Engineer: The target is a DUF2750 domain-containing protein from Mucilaginibacter, or possibly one domain of it: MLQEIATIQLKYNLFIERAAASKSVWGLKSKTGWANANSNDDEEISVIPFWSDRALAKACARDDWNRYLPVEILLAEFLESWCVEMADENVLVGANWDARMLGKEIPALEVALDILNQLKANNTALVFKNYSGVDDFIANINELPDEL

The starting design is a 94-residue minibinder: MEEEYREYQERLYEAFLERFRRFMAAVARSSGAEGLSEEERLAYLNQRRASARAFFRRLREEAEAVEDPELRKLRLKALREFIPSQMPYSQLDQ

The predicted pose of the binder on its target:
Amino acid sequence: MLQEIATIQLKYNLFIERAAASKSVWGLKSKTGWANANSNDDEEISVIPFWSDRALAKACARDDWNRYLPVEILLAEFLESWCVEMADENVLVGANWDARMLGKEIPALEVALDILNQLKANNTALVFKNYSGVDDFIANINELPDEL
Amino acid sequence: MEEEYREYQERLYEAFLERFRRFMAAVARSSGAEGLSEEERLAYLNQRRASARAFFRRLREEAEAVEDPELRKLRLKALREFIPSQMPYSQLDQ
Repeated sequence: MLQEIATIQLKYNLFIERAAASKSVWGLKSKTGWANANSNDDEEISVIPFWSDRALAKACARDDWNRYLPVEILLAEFLESWCVEMADENVLVGANWDARMLGKEIPALEVALDILNQLKANNTALVFKNYSGVDDFIANINELPDEL
Repeated sequence: MEEEYREYQERLYEAFLERFRRFMAAVARSSGAEGLSEEERLAYLNQRRASARAFFRRLREEAEAVEDPELRKLRLKALREFIPSQMPYSQLDQ
């Protein structure tokens, strides 16, 4: 149990670090839409999985997701469009899940903040449509009320 | 109930595509020959986002109003899968 928790956290840390470094994340998409699942903690909550690397996403394109293909999503689009819209719909981010669909499930704005903080720590700039930069985006997230 | 689940999912997909087509037609009618500026593009993406949220809210309300508990549960489950599969609404390429 403790070993499994540590492994899940390491996969999450890797997701954040590699996404910030490559400026991309990967999803699985079929003809009709993006792969998703129910949260392990609450079956009424949906999770969309993303991966830091194409190979990790491709490894999960099996069984129920055998018709899905890895699709690259630019990091700015992931932060501004995906994370914002997923938060509005209370849809969680699944980060670097393995083929058994095991991995961390995180609120979308928390993931966005973790990635933005990583970009800041790396002194990496990213161009956004709605924000003047990483610091501006962080400030906007932190100005939102606590999730009540 | 697997067949009913899939048939409902197909109807949701078709309804969402039709709403998207109507939205894109409205964008085309309001844009000039020069296309959209960056500011106009962002405004239309935000409008599409709001439109999709209103559509999904209506679908949830309709599903919750279903009197048969078994059918209600099936439709709510189908919506929980369908809605995230169509994110993000700001994508313009299909």

Where do they meet?

Analyst: The target offers a helical face bearing Ser81, Trp82, Met86 and the acidic Glu85, Asp88 and Glu89. Nearby lie strand residues Ser46 and Ile48, and loops carrying Lys31 to Trp34, Asn36, Glu43 and Glu44. The binder engages mainly through its second helix, the end of its third, and its tail. No binder here has been made or tested, and all structures and binding effects are computed. Each variant is compared with the template, the best design so far.

Engineer: What is the predicted binding consequence of R53K?

Analyst: Improvement. On the binder's second helix, Arg53 packs against the target's Asp88 and forms a salt bridge with it. Lysine keeps the bridge without the packing, and binder Arg80 loses a hydrogen bond to the target's Glu43 backbone. A slimmer positive group may suit this spot, though the contacts show no obvious gain. This becomes the template.

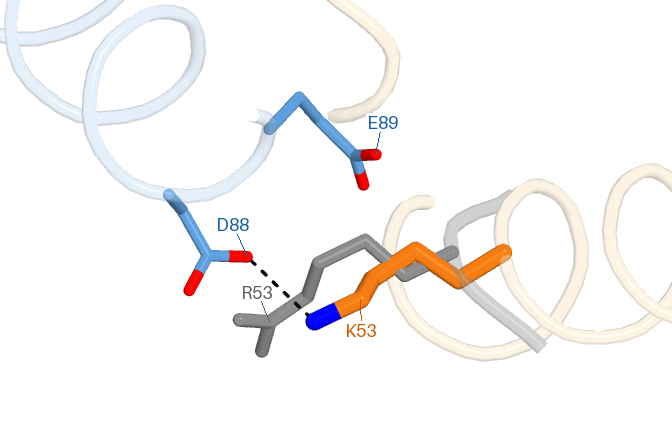
R53K beside target Asp88 and Glu89, with the old side chain gray, the new one orange and the target's residues blue. In every panel, a dashed line is a polar contact in that particular model; a bond that most other predictions lack is treated as absent in the text.

Engineer: Do L42I, M87Q and S90E together weaken or strengthen binding?

Analyst: They are predicted to weaken it greatly, leaving no reliable pose. Binder Leu42 only grazes target Asn130, but Met87 in the tail rests against the target's Ile48, Glu85, Met86, Glu89 and Val91, and Ser90 hydrogen-bonds to that Glu85. Glutamine would bring a polar group into a partly greasy patch, and glutamate would set acid against acid. Either could be responsible.

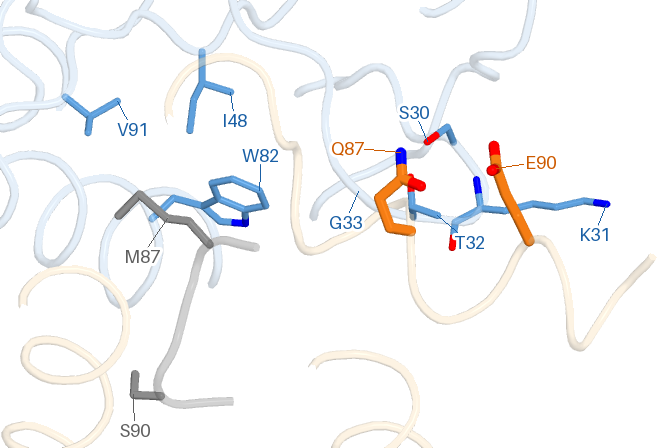
M87Q and S90E laid onto the earlier pose, near target residues including Ile48, Trp82 and Val91.

Engineer: Is the interaction likely to be reinforced by E38T, K53Q and P84E?

Analyst: No, likely undermined severely, with no dependable placement. Binder Glu38 hardly reaches target Lys129. Glutamine at 53, however, lacks the charge that pairs with target Asp88. Pro84, on the binder's third helix, sits against target Asn36, Ser46 and Ile48, where a charged glutamate may fit poorly. The effects cannot be separated.

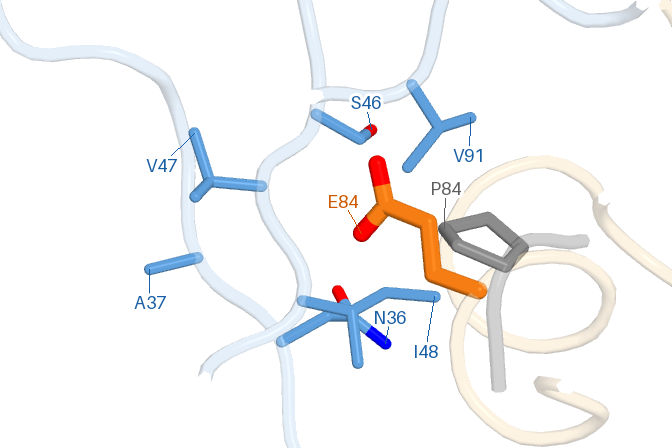
P84E laid onto the earlier pose, near target Asn36, Ser46, Ile48 and Val91.

Engineer: A colleague thinks the variant with R80E and S90F binds more poorly than the template. Is that true?

Analyst: Yes, far more poorly by prediction, and no convincing complex emerges. Binder Arg80 lies against target Glu44 while its backbone bonds to target Ser46. Reversing its charge beside that acidic loop plausibly causes repulsion. Phenylalanine at 90 also adds bulk and removes the hydroxyl that bonds to target Glu85.

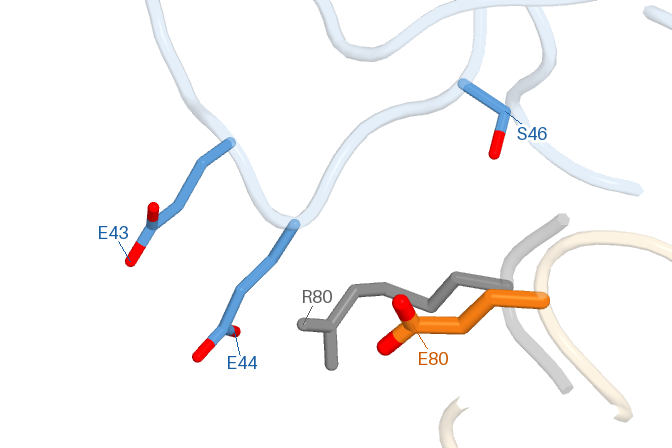
R80E laid onto the earlier pose, near target Glu43, Glu44 and Ser46.

Engineer: Would the binder bind better or worse after P84T and Y89N?

Analyst: Worse, the prediction says. Thr84 keeps proline's packing partners and adds a hydrogen bond to target Ser46. In the tail, Asn89 trades tyrosine's packing on target Glu89 for an extra bond to target Glu85. But the backbones of binder Arg80 and Glu81 lose their bonds to target Ser46 and Asn36. The new contacts may come at the cost of how this helix sits.

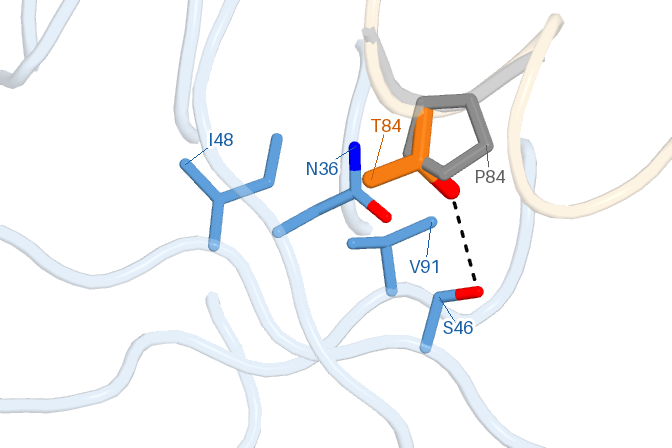
P84T beside target Asn36, Ser46, Ile48 and Val91.

Engineer: Give me a brief verdict on Y13H, R80G and Y89L.

Analyst: A steep predicted decline, with no trustworthy pose. In the template, binder Tyr13 on the first helix touches target Thr32, Arg80 touches target Glu44, and Tyr89 touches target Glu89. All three side chains shrink, and glycine may also loosen the third helix. No single change can be blamed.

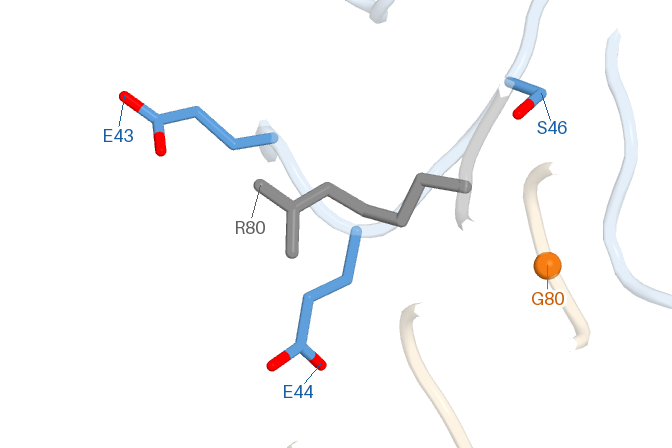
R80G with target Glu43, Glu44 and Ser46.

Engineer: Do E34G and K53R strengthen binding or weaken it?

Analyst: They weaken it sharply in the model. Binder position 34, in a loop, has no lasting target contact with either residue. The restored Arg53 packs on target Asp88 and forms salt bridges with both Asp88 and Glu89, so its contacts do not explain the drop. Lysine has already outperformed arginine here, and glycine may add unhelpful flexibility.

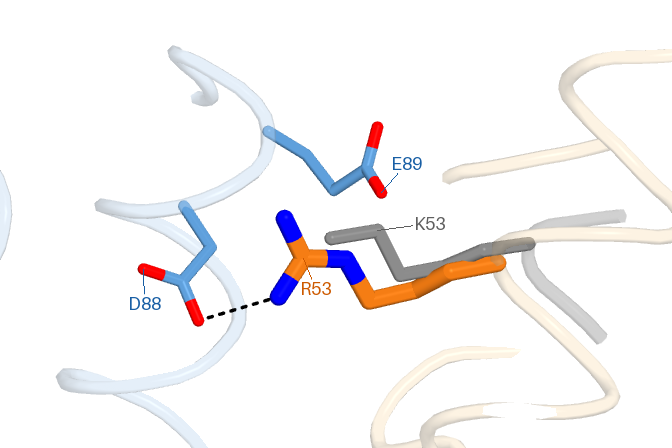
K53R beside target Asp88 and Glu89.

Engineer: Are Q47E and Q91S likely to reinforce the interaction?

Analyst: Yes, likely reinforced. Position 47 on the binder's second helix makes no stable target contact before or after, and Ser91 in the tail gives up glutamine's hydrogen bond to target Glu77. Meanwhile, binder Arg49 gains a salt bridge with target Glu89, and Lys53 packs against the same residue. The benefit may be indirect. Both changes enter the template.

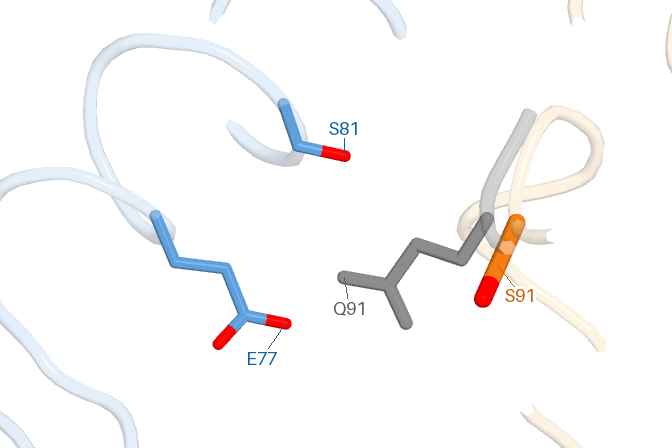
Q91S with target Glu77 and Ser81.

Engineer: My colleague expects P84A to bind more poorly than this template. Do you agree?

Analyst: Yes, the prediction sides with your colleague. Alanine still touches target Asn36 and Ile48 but no longer Ser46. Binder Arg49 and Lys53 also lose their contacts with target Glu89, although the first helix gains some with target Lys31 and Thr32. Since this is a lone change, it suggests that proline's ring supplies a shape or rigidity that a methyl group cannot.

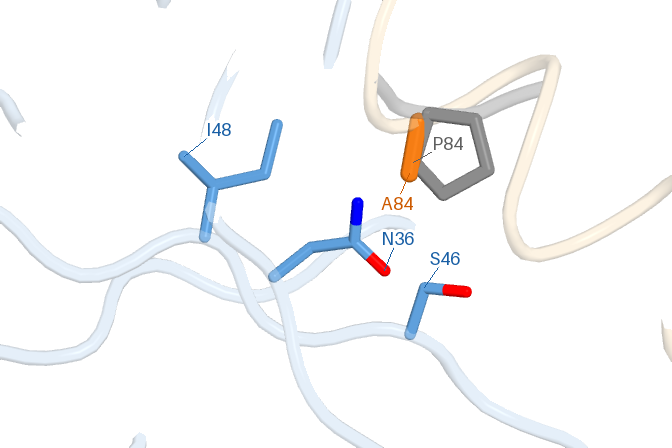
P84A beside target Asn36, Ser46 and Ile48.

Engineer: Would binding be better or worse with F56L and P84A together?

Analyst: Worse, as modelled. Ala84 again misses target Ser46. On the binder's second helix, Leu56 just brushes target Glu89, where phenylalanine has no regular contact. Binder Arg60 gains a salt bridge with that glutamate, while Arg49 loses one with target Asp88. The result resembles P84A alone, so it says little about leucine.

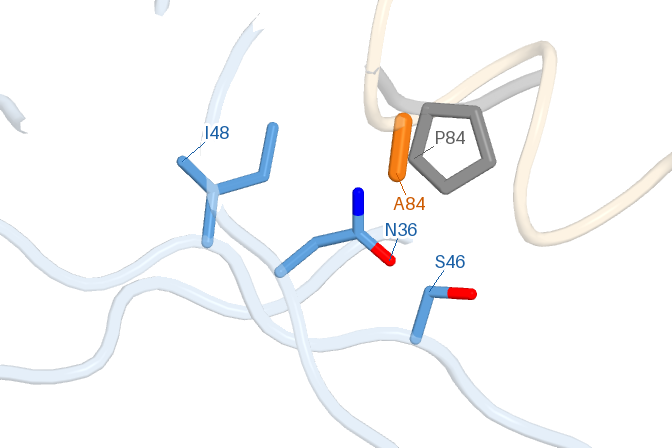
P84A in the double variant, beside target Asn36, Ser46 and Ile48.

Engineer: What is expected of R29E, L45S and L76F?

Analyst: Improvement. They fall on the binder's first, second and third helices respectively, and none holds a contact with the target before or after. Binder Arg41 is no longer close to target Lys129, which may ease repulsion, while Lys53 stops packing on target Glu89. The contacts leave the gain largely unexplained. All three are carried forward.

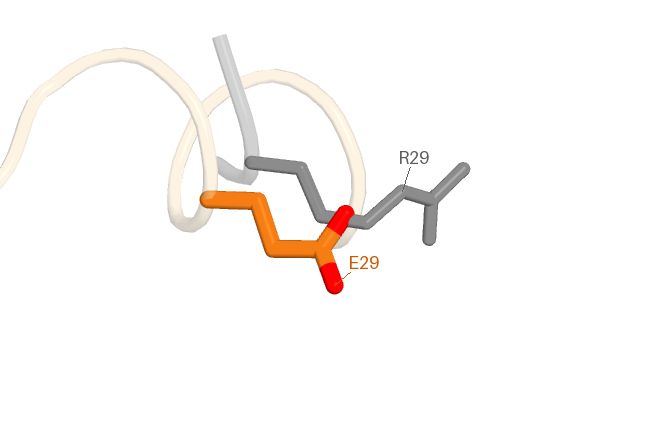
R29E, with no target residue close enough to be drawn.

Engineer: Do R49M and R60Y weaken or strengthen binding?

Analyst: They are computed to weaken it drastically, and the binder finds no reliable placement. In this template, binder Arg49 packs on target Glu85, and Arg60 has no persistent partner. Both have formed salt bridges in earlier designs, so removing two positive charges from the second helix probably costs attraction to the target's acidic face.

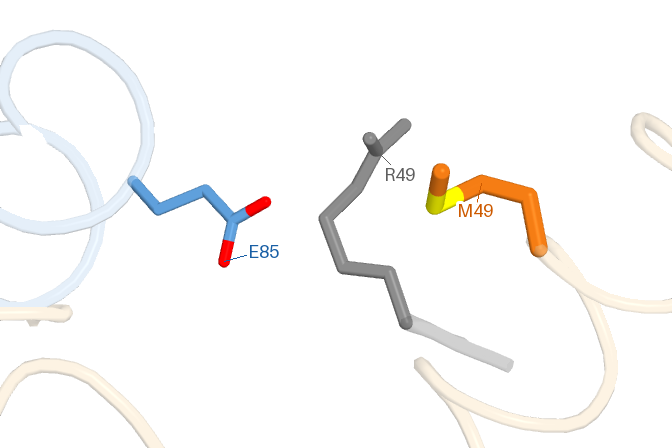
R49M laid onto the earlier pose, near target Glu85.

Engineer: Is the interaction likely to be reinforced by F56L and Y89L?

Analyst: Yes, likely reinforced. Binder Leu56 makes no consistent target contact. Leu89 loses tyrosine's packing on target Glu89 but keeps the backbone bond to target Glu85. Binder Pro88 gains packing on target Ser81, and the backbone of Gln94 bonds to target Lys29, although Arg41 is again near target Lys129. The tail may settle better. Both changes have appeared in poorer combinations, and together they now join the template.

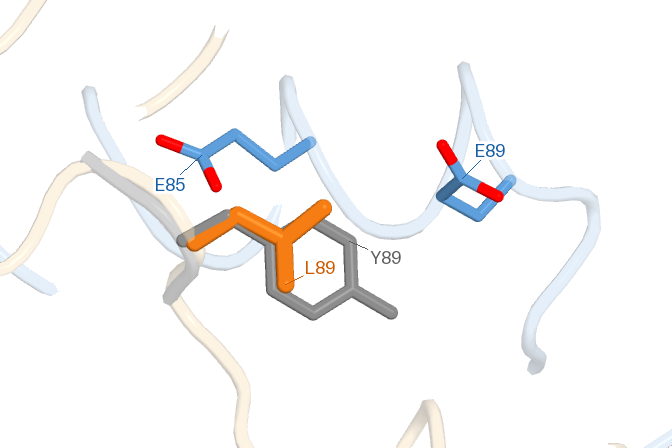
Y89L beside target Glu85 and Glu89.

Engineer: Is my colleague right that Y13R with R60A binds more poorly than the template?

Analyst: Yes, according to the prediction. Binder Tyr13 packs on target Thr32 and bonds to the backbone of Lys31, and arginine does neither. Ala60 gives up the salt bridge that Arg60 makes with target Glu89 in this template. Binder Leu17, Arg21 and Lys53 pick up contacts with those same target residues, but apparently do not compensate.

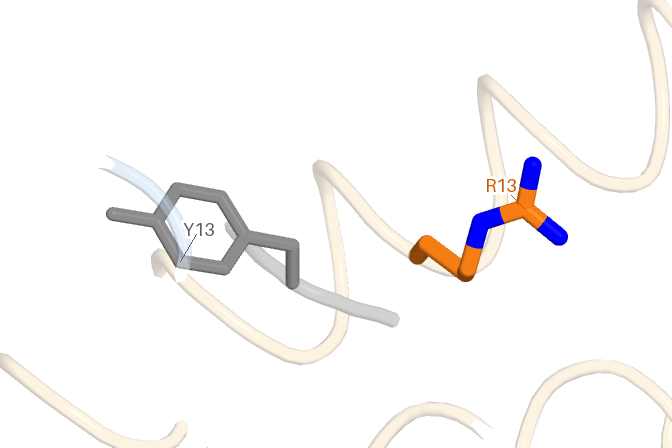
Y13R, with the old binder laid onto the new pose and no target residue close enough to be drawn.

Engineer: Would the binder do better or worse after R80H, P84L and L89I?

Analyst: Its predicted binding is worse. Binder His80 bonds to target Ser46 but loses arginine's packing on Glu44. Leu84 keeps target Ser46 and Ile48 while exchanging Asn36 for Val91, and Ile89 retains the backbone bond to target Glu85. Binder Tyr13 loses its contacts as Ser45 gains bonds to target Lys129 and Asn130, suggesting a less favorable seating.

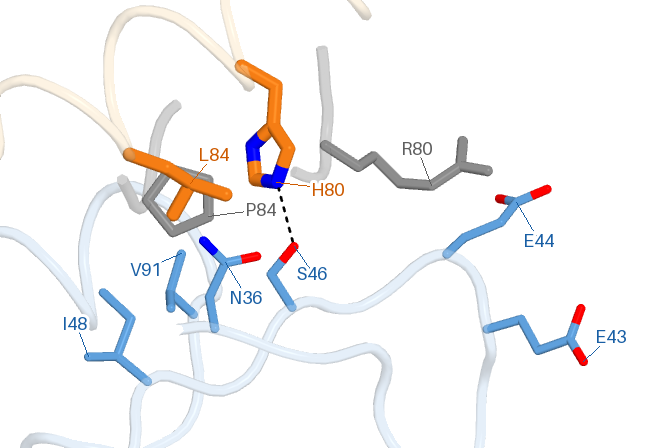
P84L and R80H near target Asn36, Glu44, Ser46, Ile48 and Val91.

Engineer: Which design comes out best overall?

Analyst: The template carrying R29E, L45S, Q47E, R53K, F56L, L76F, Y89L and Q91S. It is predicted to bind far better than the start, with a confidently modelled interface: MEEEYREYQERLYEAFLERFRRFMAAVAESSGAEGLSEEERLAYSNERRASAKAFLRRLREEAEAVEDPELRKLRFKALREFIPSQMPLSSLDQ

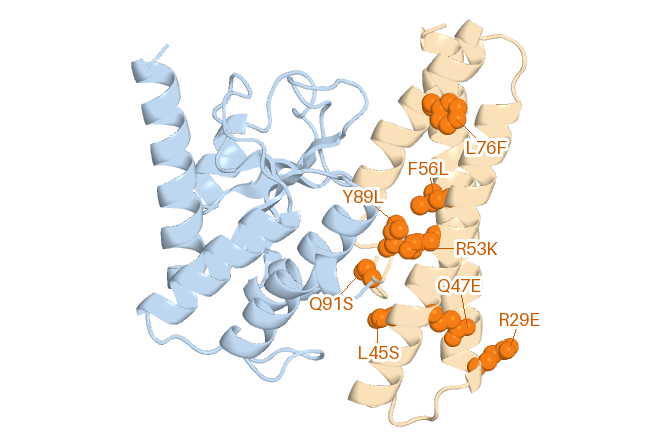
The final complex, with the target pale blue, the binder pale orange and the side chains that differ from the start as orange spheres.

Engineer: What does this target want from a binder?

Analyst: The predictions favor positive side chains facing its acidic helix: Arg49, Lys53 and Arg60 on the binder, with lysine preferred to arginine at 53. They favor proline at binder position 84, against the target's Asn36, Ser46 and Ile48, since every variant replacing it fares worse.

The remaining preferences rest on combined changes and are less certain. They are binder Arg80 beside target Glu44, an aromatic Tyr13 on target Thr32, a flexible, hydrophobic Met87 against target Ile48 and Met86, and a small hydroxyl, Ser90, for target Glu85. Backbone bonds from binder Ser85 and Met87 to target Trp34 appear in both the starting and final designs, while binder position 89 accepts leucine and keeps its backbone bond to target Glu85.

The predictions argue against putting acids beside the target's glutamates, stripping positive charge from the binder's second helix at the interface, or making position 87 polar. Extra hydrogen bonds and salt bridges do not by themselves signal better predicted binding.